# Designing an antibody Fv against a DUF3703 domain-containing protein from Massilia

Target sequence: MHPKLKRAYRAEMMAARRSYRKREDGSAMRHLEIAHVMAQQYVAPHVATHYWMLKIGLRRRSPLQVWGQLLRIVLGAIGSAVGTVPVGNTGGTNISMFRRLPVDPAIQRLLEK

Starting Fv, with heavy (H:) and light (L:) chains each numbered sequentially: VH: QVQLVQSGAEVKKPGSSVKVSCKASGGSLSYSRVSWVRQAPGQGLEWMGWIIPTYGDTNYAQKFQGRVIITADESSNTAYMELNSLKSEDTAVYYCAKSDYYPGLRPDPGEIDGLTIWGQGTMVTVSS VL: DIVLTQTPLSLPVSLGDQASISCRSSQSLLHSNGNTYLHWYLQKPGQSPKLLIYKVSNRASGVPDRFSGSGSGTDFTLKISRVEAEDLGVYFCSQESLDLPITFGAGTKLELK

Computed backbone of the complex, before any changes:
Amino acid sequence: MHPKLKRAYRAEMMAARRSYRKREDGSAMRHLEIAHVMAQQYVAPHVATHYWMLKIGLRRRSPLQVWGQLLRIVLGAIGSAVGTVPVGNTGGTNISMFRRLPVDPAIQRLLEK
Amino acid sequence: QVQLVQSGAEVKKPGSSVKVSCKASGGSLSYSRVSWVRQAPGQGLEWMGWIIPTYGDTNYAQKFQGRVIITADESSNTAYMELNSLKSEDTAVYYCAKSDYYPGLRPDPGEIDGLTIWGQGTMVTVSS
Amino acid sequence: DIVLTQTPLSLPVSLGDQASISCRSSQSLLHSNGNTYLHWYLQKPGQSPKLLIYKVSNRASGVPDRFSGSGSGTDFTLKISRVEAEDLGVYFCSQESLDLPITFGAGTKLELK
Repeated sequence: MHPKLKRAYRAEMMAARRSYRKREDGSAMRHLEIAHVMAQQYVAPHVATHYWMLKIGLRRRSPLQVWGQLLRIVLGAIGSAVGTVPVGNTGGTNISMFRRLPVDPAIQRLLEK
Repeated sequence: QVQLVQSGAEVKKPGSSVKVSCKASGGSLSYSRVSWVRQAPGQGLEWMGWIIPTYGDTNYAQKFQGRVIITADESSNTAYMELNSLKSEDTAVYYCAKSDYYPGLRPDPGEIDGLTIWGQGTMVTVSS
Repeated sequence: DIVLTQTPLSLPVSLGDQASISCRSSQSLLHSNGNTYLHWYLQKPGQSPKLLIYKVSNRASGVPDRFSGSGSGTDFTLKISRVEAEDLGVYFCSQESLDLPITFGAGTKLELK
């Protein structure tokens, strides 16, 4: 992960953690979704986004989110390791884990560097 | 409310460079798009480029491509515009201005509400 | 680049008059997301520009309701219902989309007869 992308990813992950501590789960999920788009190509950062989404699922007592994120941790790690990822996927259980989505131009430019 | 305070006026010789600072106070430049706009004496507004400090993403007007470098330092909450190879026609007031910026994800579009906050301007005079 | 043509370039008025300023774009400013990113700025003598109207018709914070914006596609209008001394200066239209360079109209000077 090159320095500019790493810094942007860390900024979003820190914001997600703050929102999570404040019990602002919607804001936390949005930051994690942005971070997930940035991190899909990299095993550890990708898994970290799903881990925090799992924590939100546990807080919400949502079996769908918990099991969905556990699956995404395993399959996401494999996909990142072999370089097969659905670019632009936001990582939540509200969409298919295989769905590609349009990437914001600013994030796209970070990914291309 | 966020305020943008720019560095002081500068007098430069042709061929030199200038670097203007734009410091935000009362709020963060996070999730902002900071633009640089100049105005020659008696003329209109001319956009030079912008930066999204959180992401370091930049875009420059074609007229200035290769001569302008826009940077940001999040630790000091300051954006910078450097203009190289100065000419007399670069004599102008240089403004920084910001808009709020949020990336678009899923069906929600990104949001830009125009240049809501402007700095006081920095006069740069290029004379031989 | 998108060209914005303002008319008139100079608008002499008496205080209390109604004023109308036109801005025409070289291409439609309707974005695929349904928004139109056409803005109006006022620059009073010796001051920085100030946002008046954003996205065609929305008044910025602190802007009096005597200012109104309208239009669609390529044709836009700023109206001032009763000109006051504090309204004198140069008005600029601008377009600013997520994907395009920012451009400005040449300006319209609102001045006393």

Nothing here is measured in a laboratory: every structure is computed, and every effect is a prediction drawn from the modelled interface.

## Candidate 1

Problem: In CDR-H2, H:W50 grazes the target's R109 (target residues carry no prefix), while H:D57 forms a salt bridge with R109 and rests against A106. In CDR-H3, H:L105 lies against E33 and I34. If H:W50A + H:D57F + H:L105G were the only difference from the starting design, would predicted binding remain the same?

Solution: No, it would decrease. No reliable pose emerges. Lost charge pairing and hydrophobic bulk may both contribute, and the starting design stays.

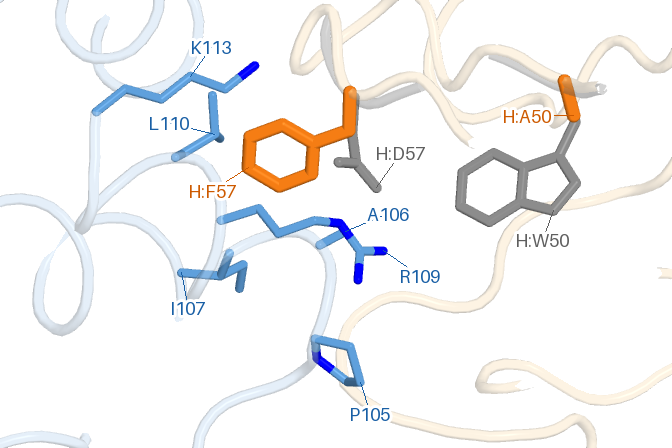
H:D57F and H:W50A laid onto the earlier pose near A106 and R109, with old side chains gray, new ones orange and target residues blue. Throughout, dashed lines are the polar contacts of just the one model drawn; the description keeps to bonds found in a majority of the models.

## Candidate 2

Problem: H:G56 in CDR-H2 brushes K4, H:D57 pairs with R109, and H:R106 in CDR-H3 leans on L101. Evaluate H:G56P + H:D57G + H:R106Y: is the predicted binder better, worse or equivalent?

Solution: Worse, with an uncertain placement on the target. Proline restricts the backbone and glycine loosens it, so the pair may reshape CDR-H2, though H:R106Y could also be responsible.

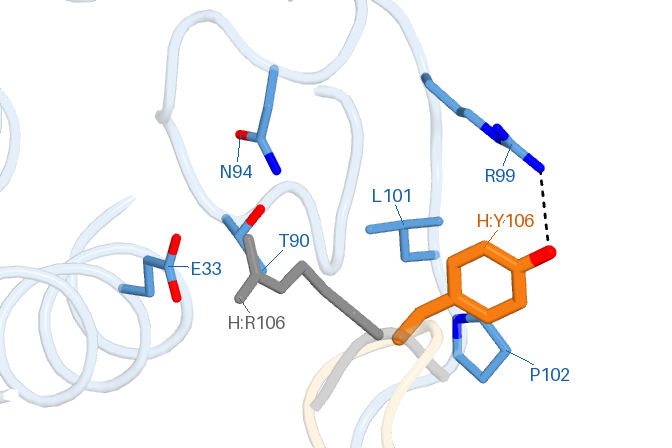
H:R106Y near the target's E33, L101 and P102.

## Candidate 3

Problem: H:Y55 in CDR-H2 hydrogen-bonds to E12 and nestles against A8, M38 and L110. H:G56 skims K4, and H:R106 touches L101. How would predicted binding shift with H:Y55I + H:G56Y + H:R106Q?

Solution: It would likely weaken, and no dependable pose is found. Isoleucine has neither tyrosine's reach nor its hydroxyl, a plausible but unisolated cause. The starting design remains the best so far.

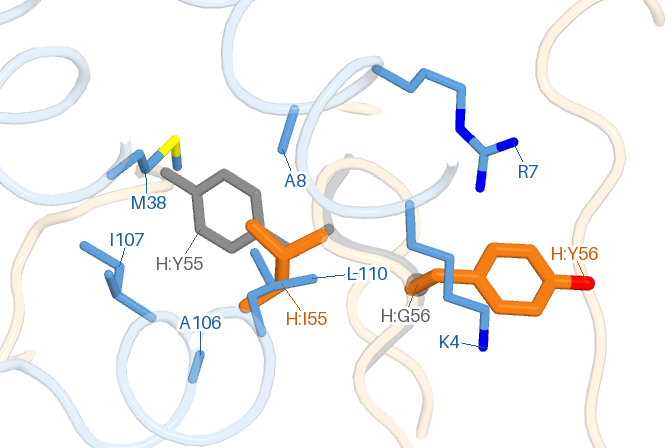
H:Y55I and H:G56Y laid onto the earlier pose near K4, A8, M38 and L110.

## Candidate 4

Problem: H:P107 in CDR-H3 makes no consistent contact with the target. If H:P107G were the only change, would predicted binding remain the same?

Solution: No, it would increase, and the mutation is carried forward. The glycine only grazes L101, and H:P103 loses a backbone hydrogen bond to R30, so contacts hardly explain the gain. Added flexibility may let the loop settle more comfortably.

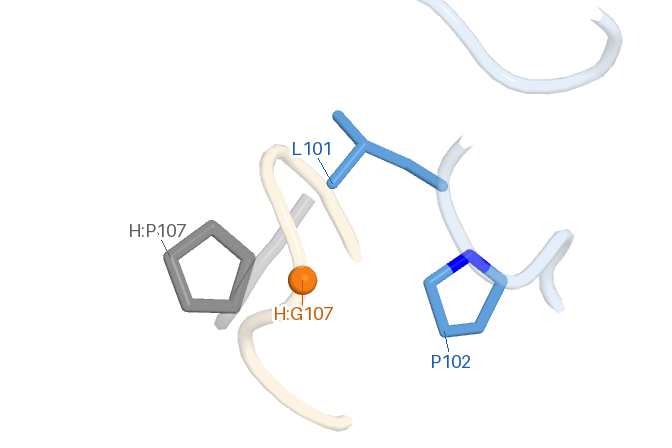
H:P107G near L101 and P102, with the old binder laid onto the new pose.

## Candidate 5

Problem: H:Y31 in CDR-H1 touches the target's E12 and H31, hydrogen-bonding to E12. The H:G56 backbone now bonds to K4. In CDR-H3, H:Y102 has no lasting contact, and H:L105 meets R30, E33 and I34. Evaluate H:Y31F + H:G56D + H:Y102F + H:L105I: better, worse or equivalent?

Solution: A better predicted binder, and all four mutations are kept. H:F31 gives up the hydrogen bond but spreads across A11, E12, A15 and H31, where the alanines suit a nonpolar ring. H:D56 keeps the backbone bond and adds a salt bridge to K4. H:F102 reaches R30, while H:I105 holds R30 and E33. Broader packing and the new charge pair probably help, but their shares are unknown.

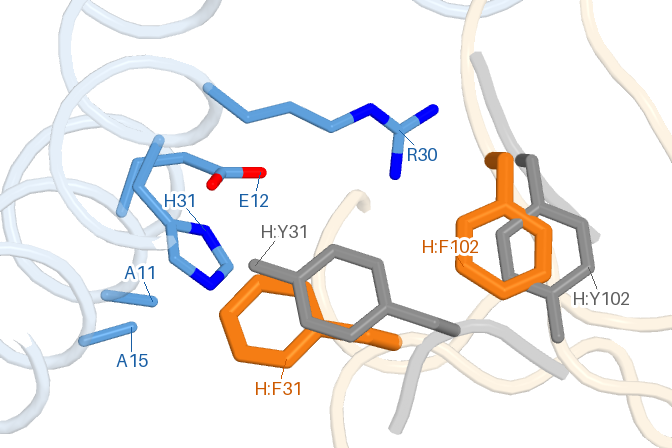
H:Y31F and H:Y102F beside the target's A11, E12, A15, R30 and H31.

## Candidate 6

Problem: H:D56 pairs with K4, H:F102 rests on R30, and H:R106 now forms a salt bridge with E33. How would predicted binding shift with H:D56Q + H:F102E + H:R106W?

Solution: It would likely weaken. H:Q56 retains the backbone bond to K4 and touches R7, H:E102 scarcely reaches R30, and H:W106 lies against L101 and P102. The salt bridges to K4 and E33 vanish, and a new one between H:D108 and R30 apparently cannot compensate.

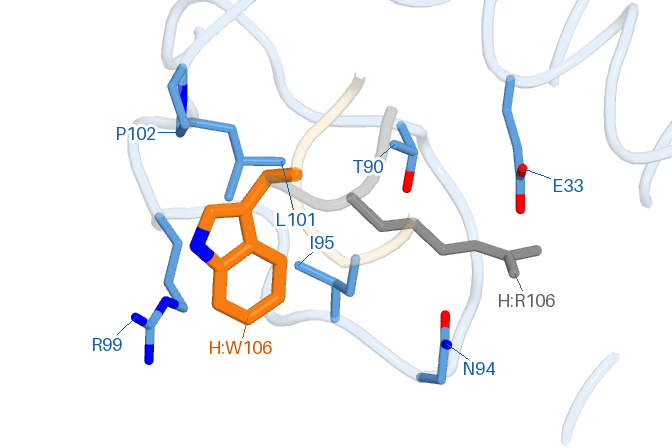
H:R106W near E33, L101 and P102.

## Candidate 7

Problem: H:D57 pairs with R109, and H:F102 touches R30. H:P103 sits against I34, D104 and I107, its backbone again bonded to R30. If H:D57I + H:F102Y + H:P103A were the only difference from the best design so far, would predicted binding remain the same?

Solution: Yes, roughly, so the mutations are not kept. H:I57 lies along R109 and L110, H:Y102 moves to the target's H31, and H:A103 preserves the proline's contacts. The R109 salt bridge seems replaceable here, perhaps by nonpolar packing and a new backbone bond from H:T58 to R109.

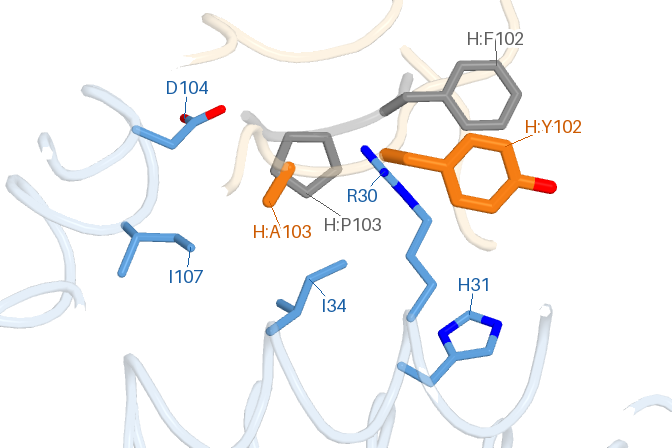
H:P103A and H:F102Y among the target's R30, H31, I34, D104 and I107.

## Candidate 8

Problem: H:Y101 in CDR-H3 hydrogen-bonds to D104 and touches A106, while H:F102 meets R30. L:D99 in CDR-L3 contacts P105 and forms a salt bridge with R109. Evaluate H:Y101K + H:F102M + L:D99S: better, worse or equivalent?

Solution: Predicted to be about equivalent, and not adopted. H:K101 only brushes D104, L:S99 loses steady contact, and the H:D56 salt bridge to K4 disappears. Flexible H:M102 covers R30, H31 and I34, which may offset these losses.

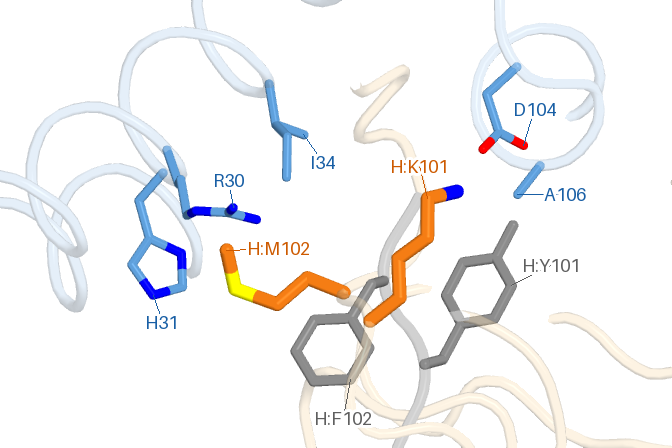
H:F102M and H:Y101K near the target's R30, H31, I34 and D104.

## Candidate 9

Problem: H:Y55 bonds to E12 amid A8, M38, A106 and L110. H:D57 pairs with R109, and H:P103 fits against I34, D104 and I107. How would predicted binding shift with H:Y55N + H:D57E + H:P103K?

Solution: It would likely weaken sharply, leaving no trustworthy pose. H:D57E preserves the charge, so the likelier culprits are the polar asparagine and charged lysine placed against largely hydrophobic surfaces.

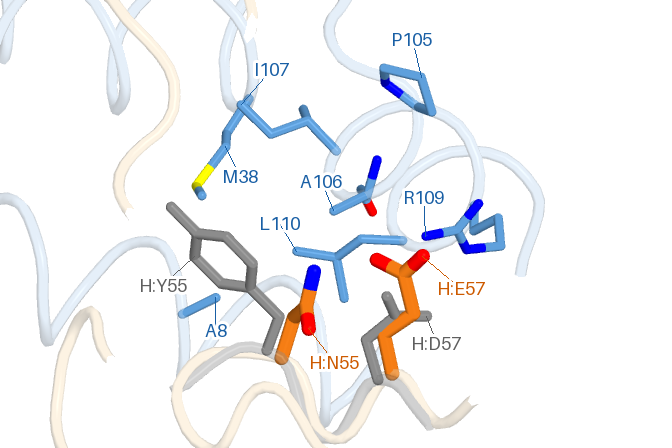
H:Y55N and H:D57E laid onto the earlier pose near A8, M38, R109 and L110.

## Candidate 10

Problem: H:V34 in CDR-H1 and H:D100 in CDR-H3 have no steady partner on the target, and H:I52 in CDR-H2 just reaches A106. If H:V34I + H:I52L + H:D100K were the only difference from the best design so far, would predicted binding remain the same?

Solution: No, it would increase, and all three are carried forward. The mutated residues gain no contacts, so the effect is probably indirect, through loop positioning or overall charge. H:D56 gains a salt bridge and a backbone bond with K113, and H:T54 meets A8 as H:Y55 leaves A8 and A106.

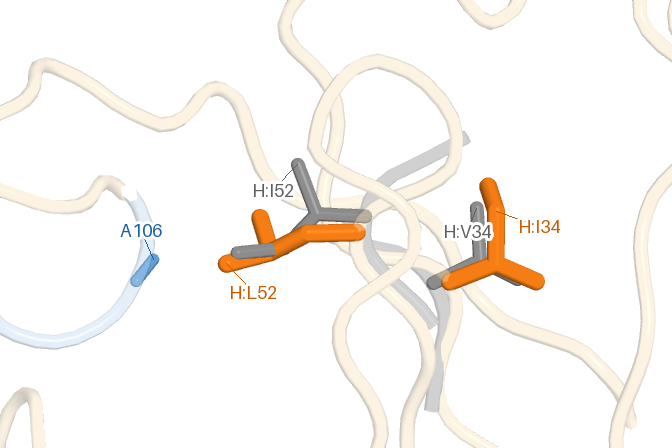
H:I52L and H:V34I, shown with the target's A106.

## Candidate 11

Problem: H:Y55 bonds to E12 and now lies against M38, I107 and L110. H:P103 meets I34, D104 and I107, and H:I105 meets R30, E33 and I34. Evaluate H:Y55E + H:P103W + H:I105L: better, worse or equivalent?

Solution: A far worse predicted binder, with no credible placement. Glutamate would put negative charge beside E12 in a hydrophobic patch, and tryptophan may overfill the proline's space. Leucine is less suspect, since earlier designs accommodate it.

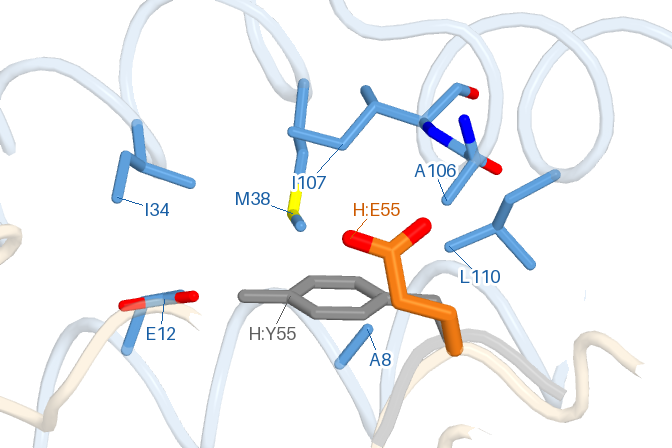
H:Y55E laid onto the earlier pose near E12, M38, I107 and L110.

## Candidate 12

Problem: H:G104 in CDR-H3 makes a backbone hydrogen bond to the target's D104. How would predicted binding shift with H:G104H?

Solution: It would probably not shift, and glycine stays. Histidine keeps the same bond, which needs no particular side chain. Small gains elsewhere, at T90 and L101, come with the loss of H:T54's contact with A8.

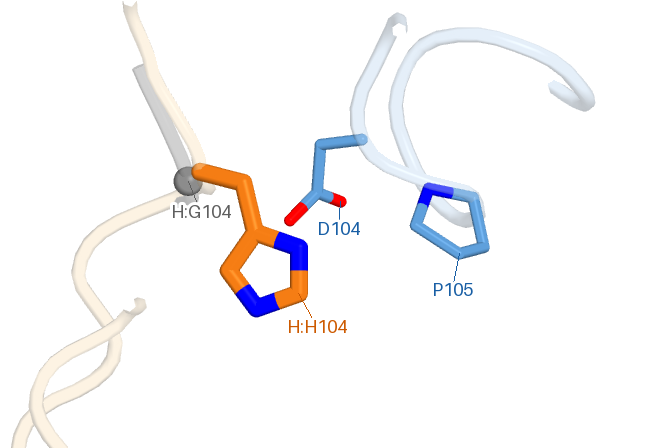
H:G104H beside the target's D104 and P105.

## Candidate 13

Problem: H:Y55 sets its ring against M38, I107 and L110 and hydrogen-bonds to E12. If H:Y55F were the only change, would predicted binding remain the same?

Solution: No, it would decrease. H:F55 touches M38, A106 and I107 but loses L110 and the bond to E12, while H:P103 loses I107. Only the hydroxyl is removed, so it probably both engages E12 and orients the ring. Tyrosine stays.

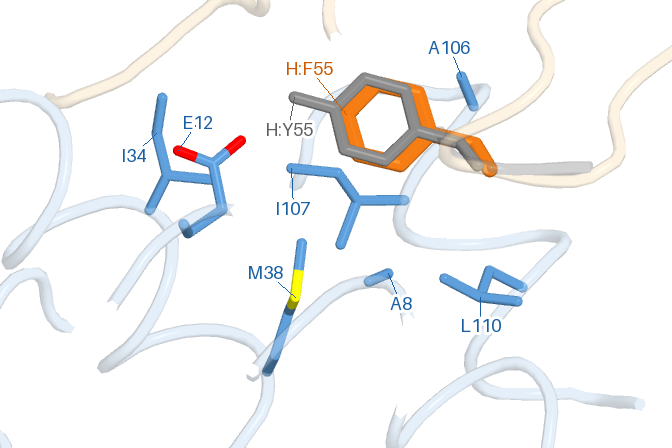
H:Y55F among E12, M38, A106, I107 and L110.

## Candidate 14

Problem: H:P109 in CDR-H3 has no persistent target contact. Evaluate H:P109S: better, worse or equivalent?

Solution: Equivalent by prediction, and not kept. Serine also stays clear of the target, though H:D57 gains packing against R109. Unlike H:P107, this proline seems to matter little.

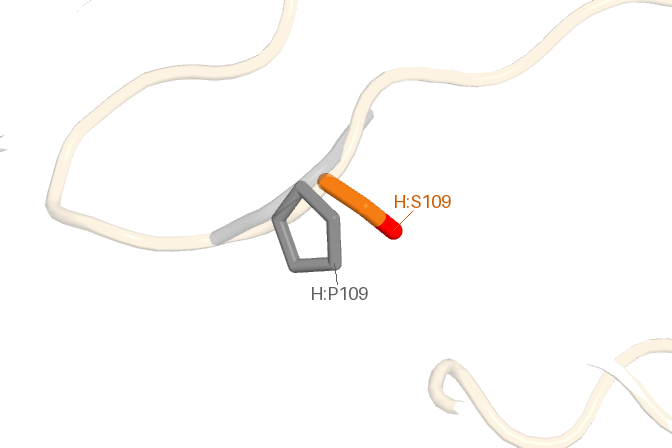
H:P109S, with no target residue close enough to be drawn.

## What the target wants

The best design overall is candidate 10, which carries H:Y31F + H:V34I + H:I52L + H:G56D + H:D100K + H:Y102F + H:L105I + H:P107G. Its predicted binding is far better than the start's, although the modelled interface is only moderately confident.

Final sequence: VH: QVQLVQSGAEVKKPGSSVKVSCKASGGSLSFSRISWVRQAPGQGLEWMGWILPTYDDTNYAQKFQGRVIITADESSNTAYMELNSLKSEDTAVYYCAKSKYFPGIRGDPGEIDGLTIWGQGTMVTVSS VL: DIVLTQTPLSLPVSLGDQASISCRSSQSLLHSNGNTYLHWYLQKPGQSPKLLIYKVSNRASGVPDRFSGSGSGTDFTLKISRVEAEDLGVYFCSQESLDLPITFGAGTKLELK

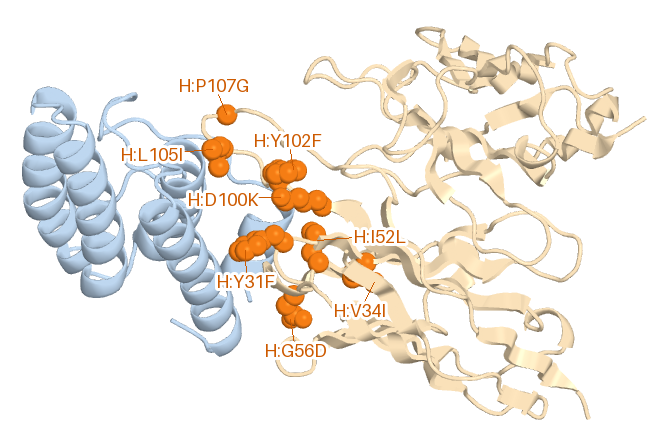
The whole final complex, with the target pale blue, the binder pale orange and side chains that differ from the start as orange spheres.

The predictions favor heavy-chain loops that combine hydrophobic packing with well-placed charges. The clearest preferences, each tested alone, are tyrosine over phenylalanine at H:55, bonding to E12 beside M38, I107 and L110, and glycine over proline at H:107.

Evidence from grouped mutations is less certain. It favors a nonpolar ring at H:31 over A11 and A15, a small residue at H:103 against I34 and I107, and a branched hydrophobic residue at H:105 by R30, E33 and I34. It also favors aspartate at H:56 for K4 and K113, and arginine at H:106 for E33. H:57 can meet R109 with aspartate or, apparently, isoleucine, while H:101, H:102, H:104 and H:109 tolerate some variation.

The predictions argue against replacing H:Y55, putting a bulky or charged residue at H:103, or giving up the charges at H:56 and H:106 together.